The target was the YlxR family protein from Actinobaculum suis.

Target sequence (residues cited without a prefix): MNPRTCVGCRAKDEAKNMVRLVLRDHHVLADTRRHMPGRGAWIHGSATCISRALRSGALPRAFRSRVDATPFTATIITNDQ

Starting antibody Fv (heavy chain H: and light chain L:, each numbered sequentially): VH: EVKLEESGGGLVQPGGSMKLSCVASGFTFENSFINWVRQSPEKGLEWVAEIDNLPGSDVTYYAESVKGRFTISSDKSKRSVYLQMNNLRAEDTGIYFCSLLGGLPDYWGQGTLVTVSS VL: QAVVTQESALTTSPGETVTLTCRSSTGAVTTINLANWVQEKPDHLFTGLIGGTSNRLPGVPARFSGSLIGDKAALTITGAQTDDEAIYFCALLLDRSWVFGGGTKLTVL

Backbone model:
Amino acid sequence: MNPRTCVGCRAKDEAKNMVRLVLRDHHVLADTRRHMPGRGAWIHGSATCISRALRSGALPRAFRSRVDATPFTATIITNDQ
Amino acid sequence: EVKLEESGGGLVQPGGSMKLSCVASGFTFENSFINWVRQSPEKGLEWVAEIDNLPGSDVTYYAESVKGRFTISSDKSKRSVYLQMNNLRAEDTGIYFCSLLGGLPDYWGQGTLVTVSS
Amino acid sequence: QAVVTQESALTTSPGETVTLTCRSSTGAVTTINLANWVQEKPDHLFTGLIGGTSNRLPGVPARFSGSLIGDKAALTITGAQTDDEAIYFCALLLDRSWVFGGGTKLTVL
Repeated sequence: MNPRTCVGCRAKDEAKNMVRLVLRDHHVLADTRRHMPGRGAWIHGSATCISRALRSGALPRAFRSRVDATPFTATIITNDQ
Repeated sequence: EVKLEESGGGLVQPGGSMKLSCVASGFTFENSFINWVRQSPEKGLEWVAEIDNLPGSDVTYYAESVKGRFTISSDKSKRSVYLQMNNLRAEDTGIYFCSLLGGLPDYWGQGTLVTVSS
Repeated sequence: QAVVTQESALTTSPGETVTLTCRSSTGAVTTINLANWVQEKPDHLFTGLIGGTSNRLPGVPARFSGSLIGDKAALTITGAQTDDEAIYFCALLLDRSWVFGGGTKLTVL
């Protein structure tokens, strides 16, 4: 078991319970198949963790860059339906 | 079953103070956002304040109209959230709800009436 | 100051599809604004319907759906019922604050 830390709530959890995020050209993408290379971050796909990450500046810190979170939020919300 | 119960409203004079309470049950209080939202005939629904109950992180947010006058806080052992309101004005009059706005489930309490009038 | 704008009133009939919209003065509504839809019935009974743009909350009937249409968030009621007569508010996360719209009074005749 290789626990990951959620960038929203900062809790450690199993990767199977979270979404991997990657940065491409300043866009935060959901890497749902976990195949994309590069620096990864992890988040629970819950509304609470997503809101916390968006408001706290956690994503720019995790990727050491300015970010546009729109692509990842659009993907996760669609998949929750 | 999720329940949110507000209390502490009433009549208060301008410049006065009042403390509202919200007792929560039926969900994981830690990791919740709990909000105060008020409703008045003049302004409709207005978000007032929010607290992130994440352990070790007492992050709070306030509407500009209440910043510096209102303080949101929580007590995990009592599963309660509070709104301390100081230097009250007539425009603070309304029904105050605690709410899981933006969370799951998005549940609202029944409200407590605050009237600021001489 | 950001302003969130909704239709003030809409009228529909049982069985019809009606769409309510939610616009932001700051620009296009996207998924980062985490649009929420809340129903108000008398007396001040608030029920959350949709969170995060399109996620139907537990216990909410399937006829309610949330989406983005153009630059706006939207709540669609497919097959409206007489007990859907209510006031519907949207809330958008704009910057670090929630901003409510003025509410749409839906009449079902």

All structures and outcomes described here were computed, and none was measured.

Trial 1 combined H:N53L+H:G103K and was predicted to be advantageous relative to the starting design. Position H:53 in CDR-H2 made no persistent contact with the target as either asparagine or leucine. In CDR-H3, H:G103 had also been out of contact, and the lysine only grazed T48. These contacts did little to explain the gain, which could not be assigned to either substitution alone. Both were carried forward in the new incumbent.

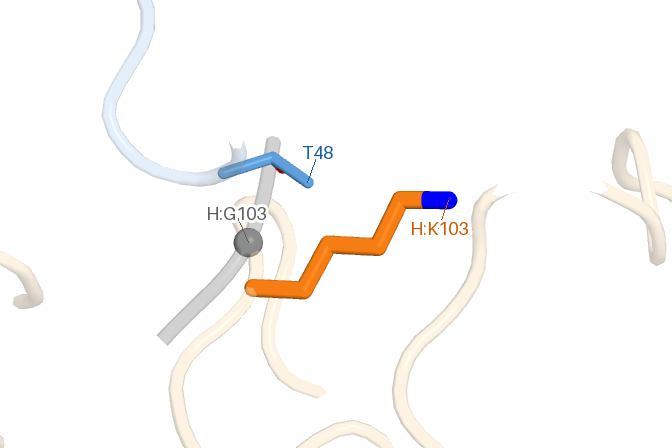
H:G103K near T48, with the old side chain in gray, the new one in orange and target residues in blue. The close-ups each come from a single predicted structure, whose polar contacts are dashed; some don't hold up in repeat predictions, and the text doesn't count them.

In trial 2, L:T31Q was predicted to be severely damaging. The CDR-L1 threonine had hydrogen-bonded to T73 and the backbone of A74 while packing against T73, A74 and I77, all on a target helix. With glutamine, the complex could not be modelled reliably. Glutamine is also polar, but its longer side chain probably could not reproduce the close combination of hydrogen bonding and packing that threonine offered.

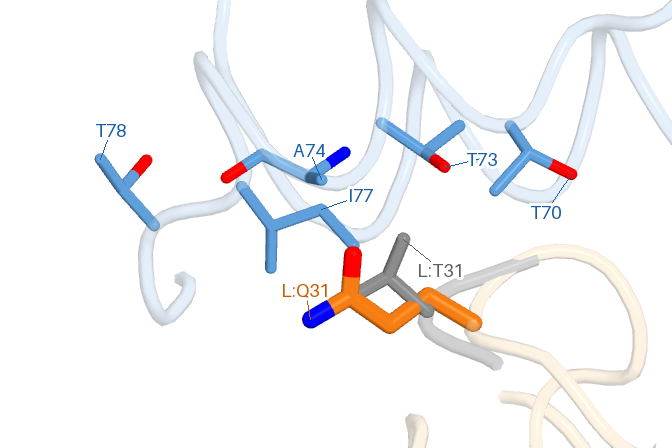
L:T31Q with T70, T73, A74, I77 and T78.

Trial 3 introduced H:N31D, also predicted to be highly damaging. This CDR-H1 asparagine had formed a hydrogen bond to R52 through its backbone, and the variant had no dependable docking arrangement. The contacts did not account for the loss, since aspartate retains that backbone and might even have been expected to attract the arginine.

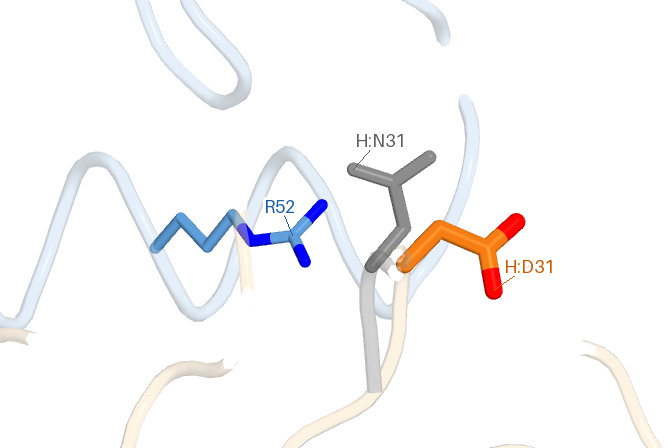
H:N31D and R52, with the variant superimposed on the earlier design's pose.

L:R96T, in trial 4, was predicted to be tolerated, with no clear gain, and the incumbent was retained. Like arginine, threonine at this CDR-L3 position packed against R55 and hydrogen-bonded to it through the backbone, which needs no particular side chain. CDR-L1 contacts shifted: L:I32 exchanged A69 and T70 for L54, and L:T31 lost its packing against I77.

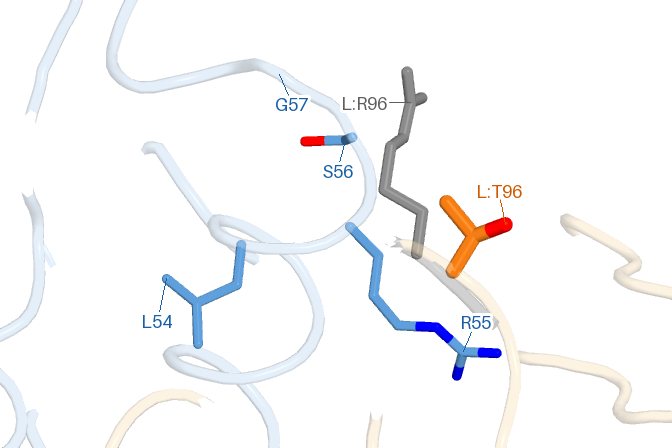
L:R96T with L54, R55, S56 and G57.

Trial 5 paired L:T31L+L:N55Y, and the predicted effect was severely damaging. L:N55 in CDR-L2 had only skirted I77, D80 and Q81, whereas L:T31 had been closely engaged with T73, A74 and I77. No credible binding mode emerged for the variant. Leucine lacks the threonine hydroxyl and, like glutamine, is larger, so a poor fit at L:31 was plausible, although the bulky tyrosine could also have contributed.

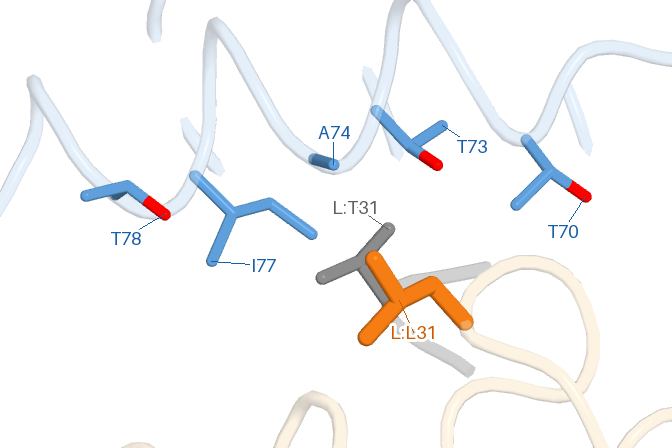
L:T31L with T70, T73, A74, I77 and T78.

In trial 6, L:D95S was predicted to be neutral and was not adopted. The CDR-L3 aspartate had made no lasting target contact, and serine came only marginally within reach of R55. The negative charge at this peripheral position therefore appeared to contribute little, despite the nearby arginine.

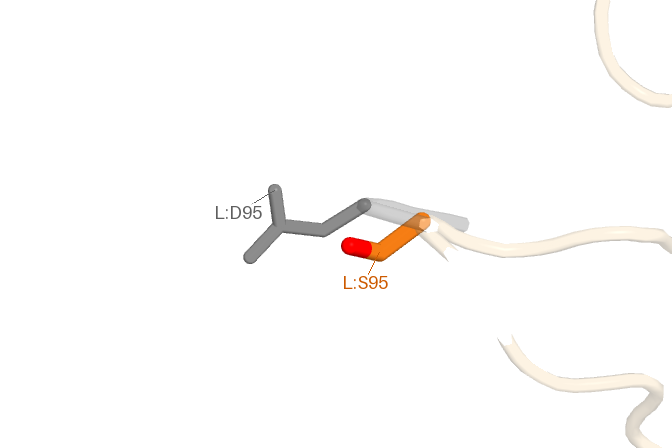
L:D95S, with no target residue close enough to be drawn.

For L:L34E, in trial 7, the prediction was strongly damaging. The CDR-L1 leucine had rested against S51 and L54, on the helix that also carries R52 and R55. The glutamate variant could not be placed on the target with confidence. A carboxylate on this largely nonpolar patch would probably shed water without finding a compensating charge.

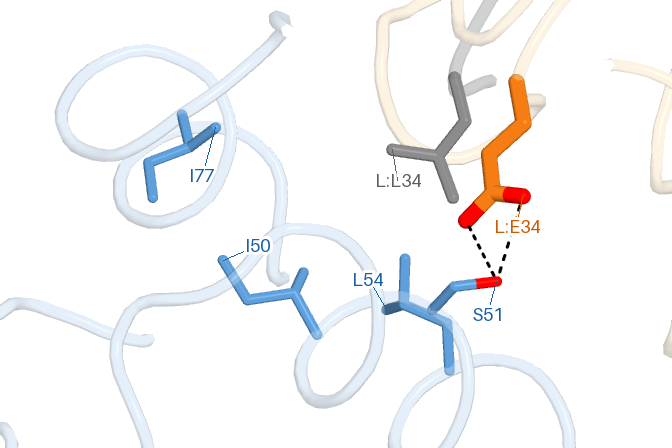
L:L34E with I50, S51, L54 and I77.

Trial 8 made the substitution H:D52I, which was predicted to be very damaging. In CDR-H2, the aspartate had both packed against R52 of the target and formed a salt bridge with it. Isoleucine cannot pair with a guanidinium group, and the variant yielded no reliable complex. The charge pair was likely an important anchor, although the added branched bulk may also have interfered.

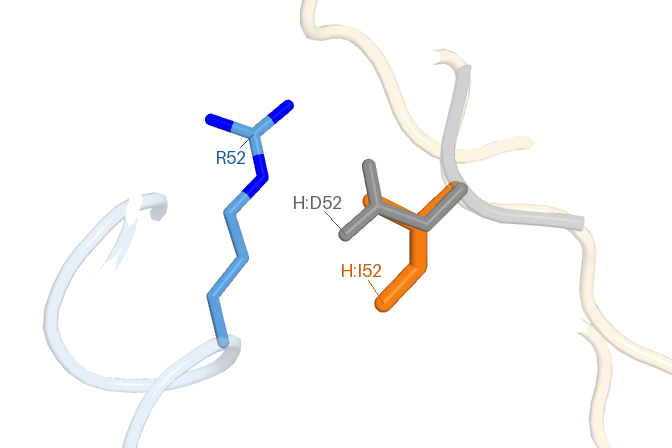
H:D52I and R52, with the variant superimposed on the earlier design's pose.

L:L34Q was predicted to be severely damaging in trial 9. Where leucine had packed against S51 and L54, glutamine left the position of the Fv on the target uncertain. Because the neutral amide fared as poorly as glutamate, negative charge alone could not explain the intolerance. The site more probably required a hydrophobic side chain.

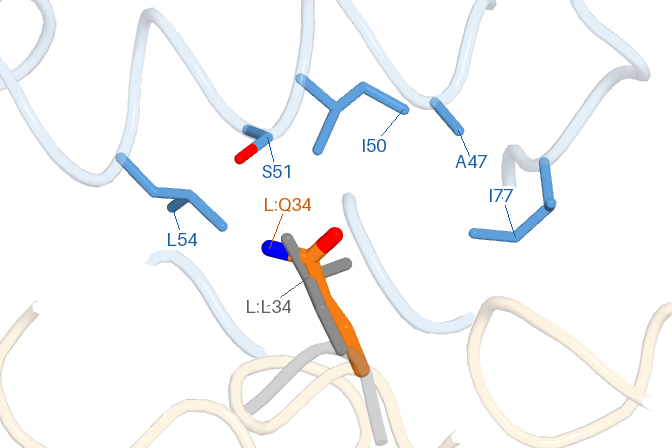
L:L34Q with A47, I50, S51, L54 and I77.

In trial 10, H:F33T+H:L54W was predicted to be highly damaging. H:F33 in CDR-H1 had made only light contact with T48 and R52 in the incumbent, while H:L54 in CDR-H2 had packed against R52 and the loop residue C9. The variant produced no well-defined complex. Removing an aromatic ring on one side of R52 or crowding it with tryptophan on another could have been responsible, but the two effects were not separated.

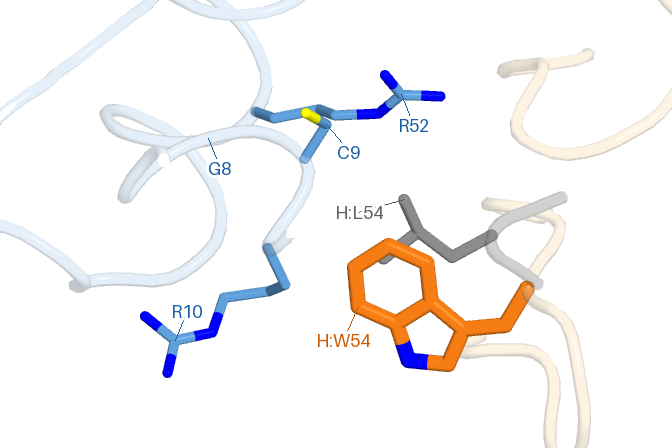
H:L54W with G8, C9, R10 and R52, with the variant superimposed on the earlier design's pose.

Trial 11 introduced L:L34I, which was predicted to be tolerated but did not displace the incumbent. Isoleucine preserved the packing against S51 and L54, and L:R96 gained a hydrogen bond to the backbone of S56. Set beside the glutamate and glutamine variants, this suggested that aliphatic character mattered more at L:34 than the exact branching of the side chain.

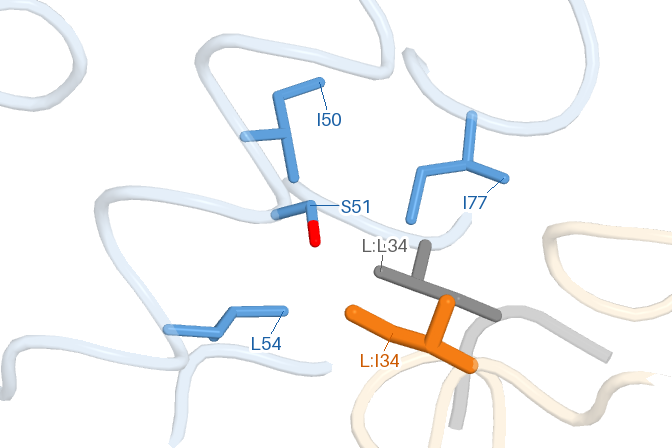
L:L34I with I50, S51, L54 and I77.

In trial 12, H:L104G was predicted to be advantageous and was carried into the incumbent. Neither leucine nor glycine at this CDR-H3 position made stable contact with the target, and elsewhere L:L34 lost its packing against L54. The contacts thus offered no explanation. An indirect effect on loop conformation or on the pairing of the two chains was possible.

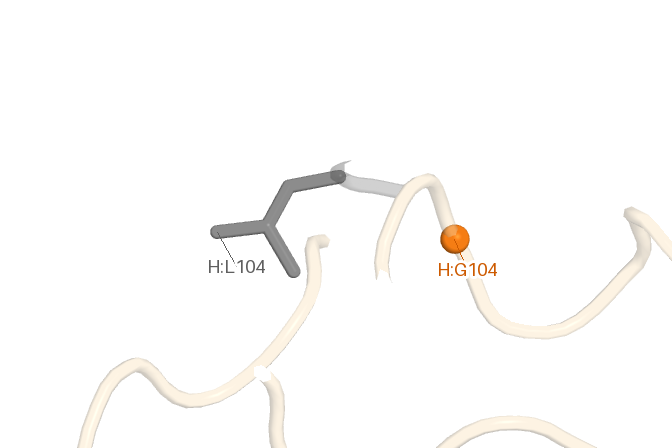
H:L104G, with the previous binder superimposed on the new pose and no target residue close enough to be drawn.

Trial 13 combined H:N31D+L:R96T, a pair predicted to be severely damaging. In the incumbent, H:N31 had hydrogen-bonded to R52 through both backbone and side chain. L:R96 had packed against R55 and hydrogen-bonded to it, with the backbone of each residue involved. No trustworthy model of the variant complex was obtained. H:N31D was the likelier cause, given its earlier effect alone, but the incumbent had since changed.

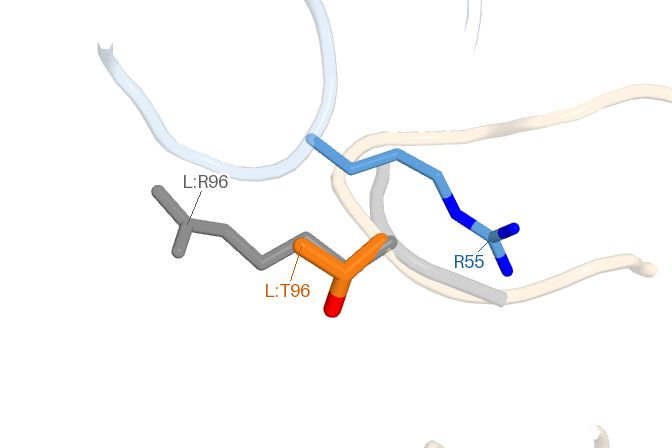
L:R96T beside R55.

In trial 14, L:R96T alone was predicted to be damaging, though less so than the pair. Threonine kept its backbone hydrogen bond and packing with R55 but lacked the bond that arginine made to the R55 backbone. H:N31 also lost its backbone bond to R52, while H:F33 gained packing there. The arginine bond had been absent from the incumbent of trial 4, which may explain why the same substitution was tolerated then.

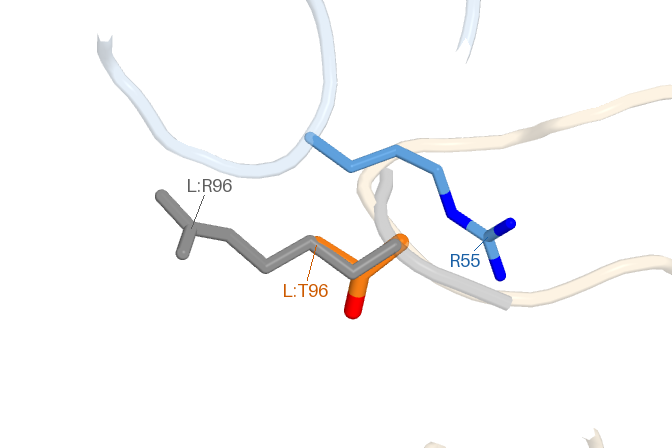
L:R96T and the target residue R55.

H:E50D, in trial 15, was predicted to be strongly advantageous, and this variant became the incumbent. Both acids at this CDR-H2 position formed a salt bridge with R55. H:F33 moved its packing from T48 to R52, and H:N31 lost its backbone hydrogen bond to R52. Aspartate is shorter by a methylene group and may have held the charge pair in a better geometry, although the contacts alone did not explain the size of the gain.

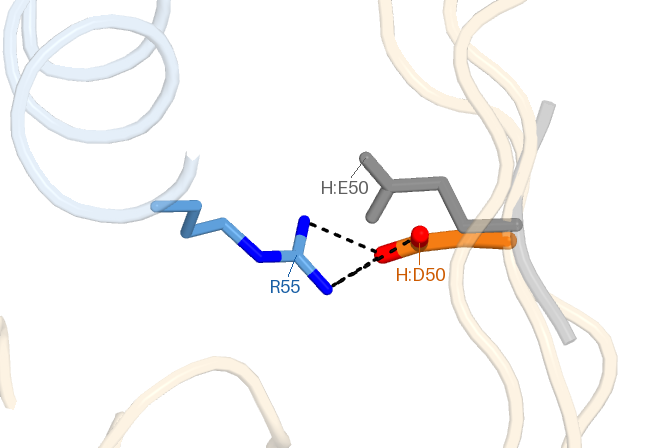
H:E50D beside R55.

In trial 16, L:T53I was predicted to be neutral and was not retained. Both threonine and isoleucine at this CDR-L2 position merely brushed I77. L:I32 gained packing against T70 and T73 at the expense of L54. The added hydrophobic surface was probably too peripheral to be buried usefully.

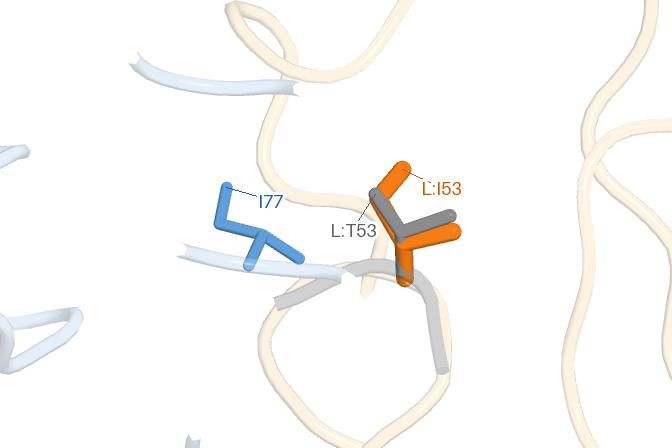
L:T53I near I77.

Trial 17 introduced L:R96Y, and the predicted outcome was damaging. Tyrosine maintained the packing and its own backbone hydrogen bond with R55, and H:F33 regained contact with T48. As with threonine in trial 14, however, the bond from arginine to the R55 backbone disappeared. Extra aromatic bulk apparently did not replace that interaction, and the incumbent stood.

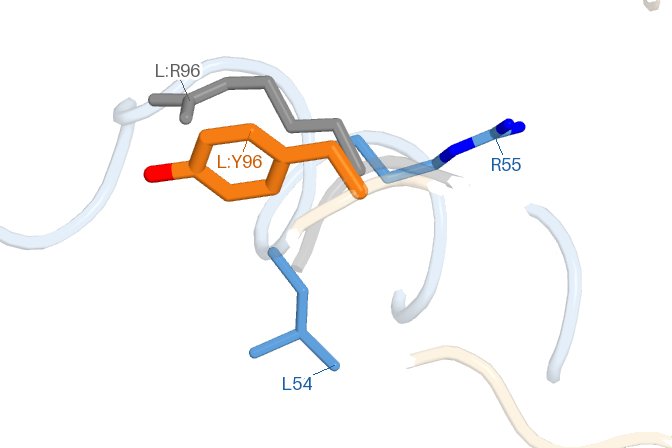
L:R96Y with L54 and R55.

The best design overall was that of trial 15, which carried H:E50D+H:N53L+H:G103K+H:L104G and an unchanged light chain. It had a confidently modelled interface and was predicted to be a large improvement on the starting design.

Final sequence: VH: EVKLEESGGGLVQPGGSMKLSCVASGFTFENSFINWVRQSPEKGLEWVADIDLLPGSDVTYYAESVKGRFTISSDKSKRSVYLQMNNLRAEDTGIYFCSLLGKGPDYWGQGTLVTVSS VL: QAVVTQESALTTSPGETVTLTCRSSTGAVTTINLANWVQEKPDHLFTGLIGGTSNRLPGVPARFSGSLIGDKAALTITGAQTDDEAIYFCALLLDRSWVFGGGTKLTVL

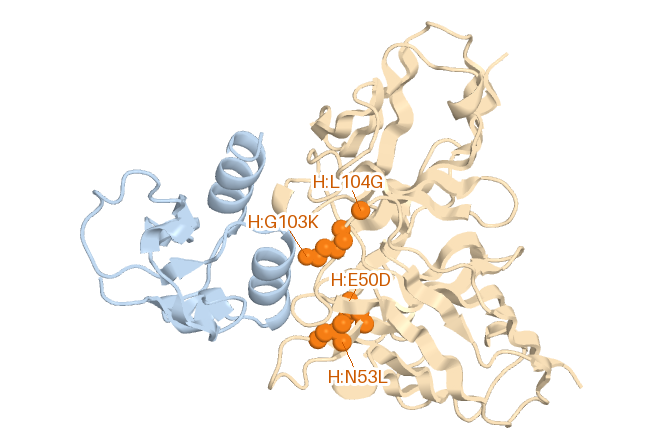
The final complex, with the target in pale blue, the binder in pale orange and side chains that differ from the start as orange spheres.

Overall, the predictions favored a binder that engaged the helical arginines R52 and R55 with short acidic side chains and surrounding packing. R52 was held by a salt bridge from H:D52, a hydrogen bond from the neutral H:N31, and packing from H:F33 and H:L54, the latter also reaching C9. R55 paired with H:50, where aspartate was much preferred to glutamate. It also packed against L:L93, L:R96 and the framework residue H:Y61, with the last two hydrogen-bonding to its backbone.

On the light-chain side, the predictions favored an aliphatic residue at L:34 near I50, S51 and L54, and a compact, hydroxyl-bearing threonine at L:31 against T73, A74 and I77. L:T30 and L:I32 added packing against T70 and L54, respectively. Glycine was preferred to leucine at H:104, away from the target, while the substitutions at L:53 and L:95 made little difference. The changes to avoid, on these predictions, were polar residues at L:34, larger residues at L:31, aspartate at H:31, loss of the acid at H:52, the H:F33T+H:L54W pair, and replacement of L:R96 once it bonded to the R55 backbone.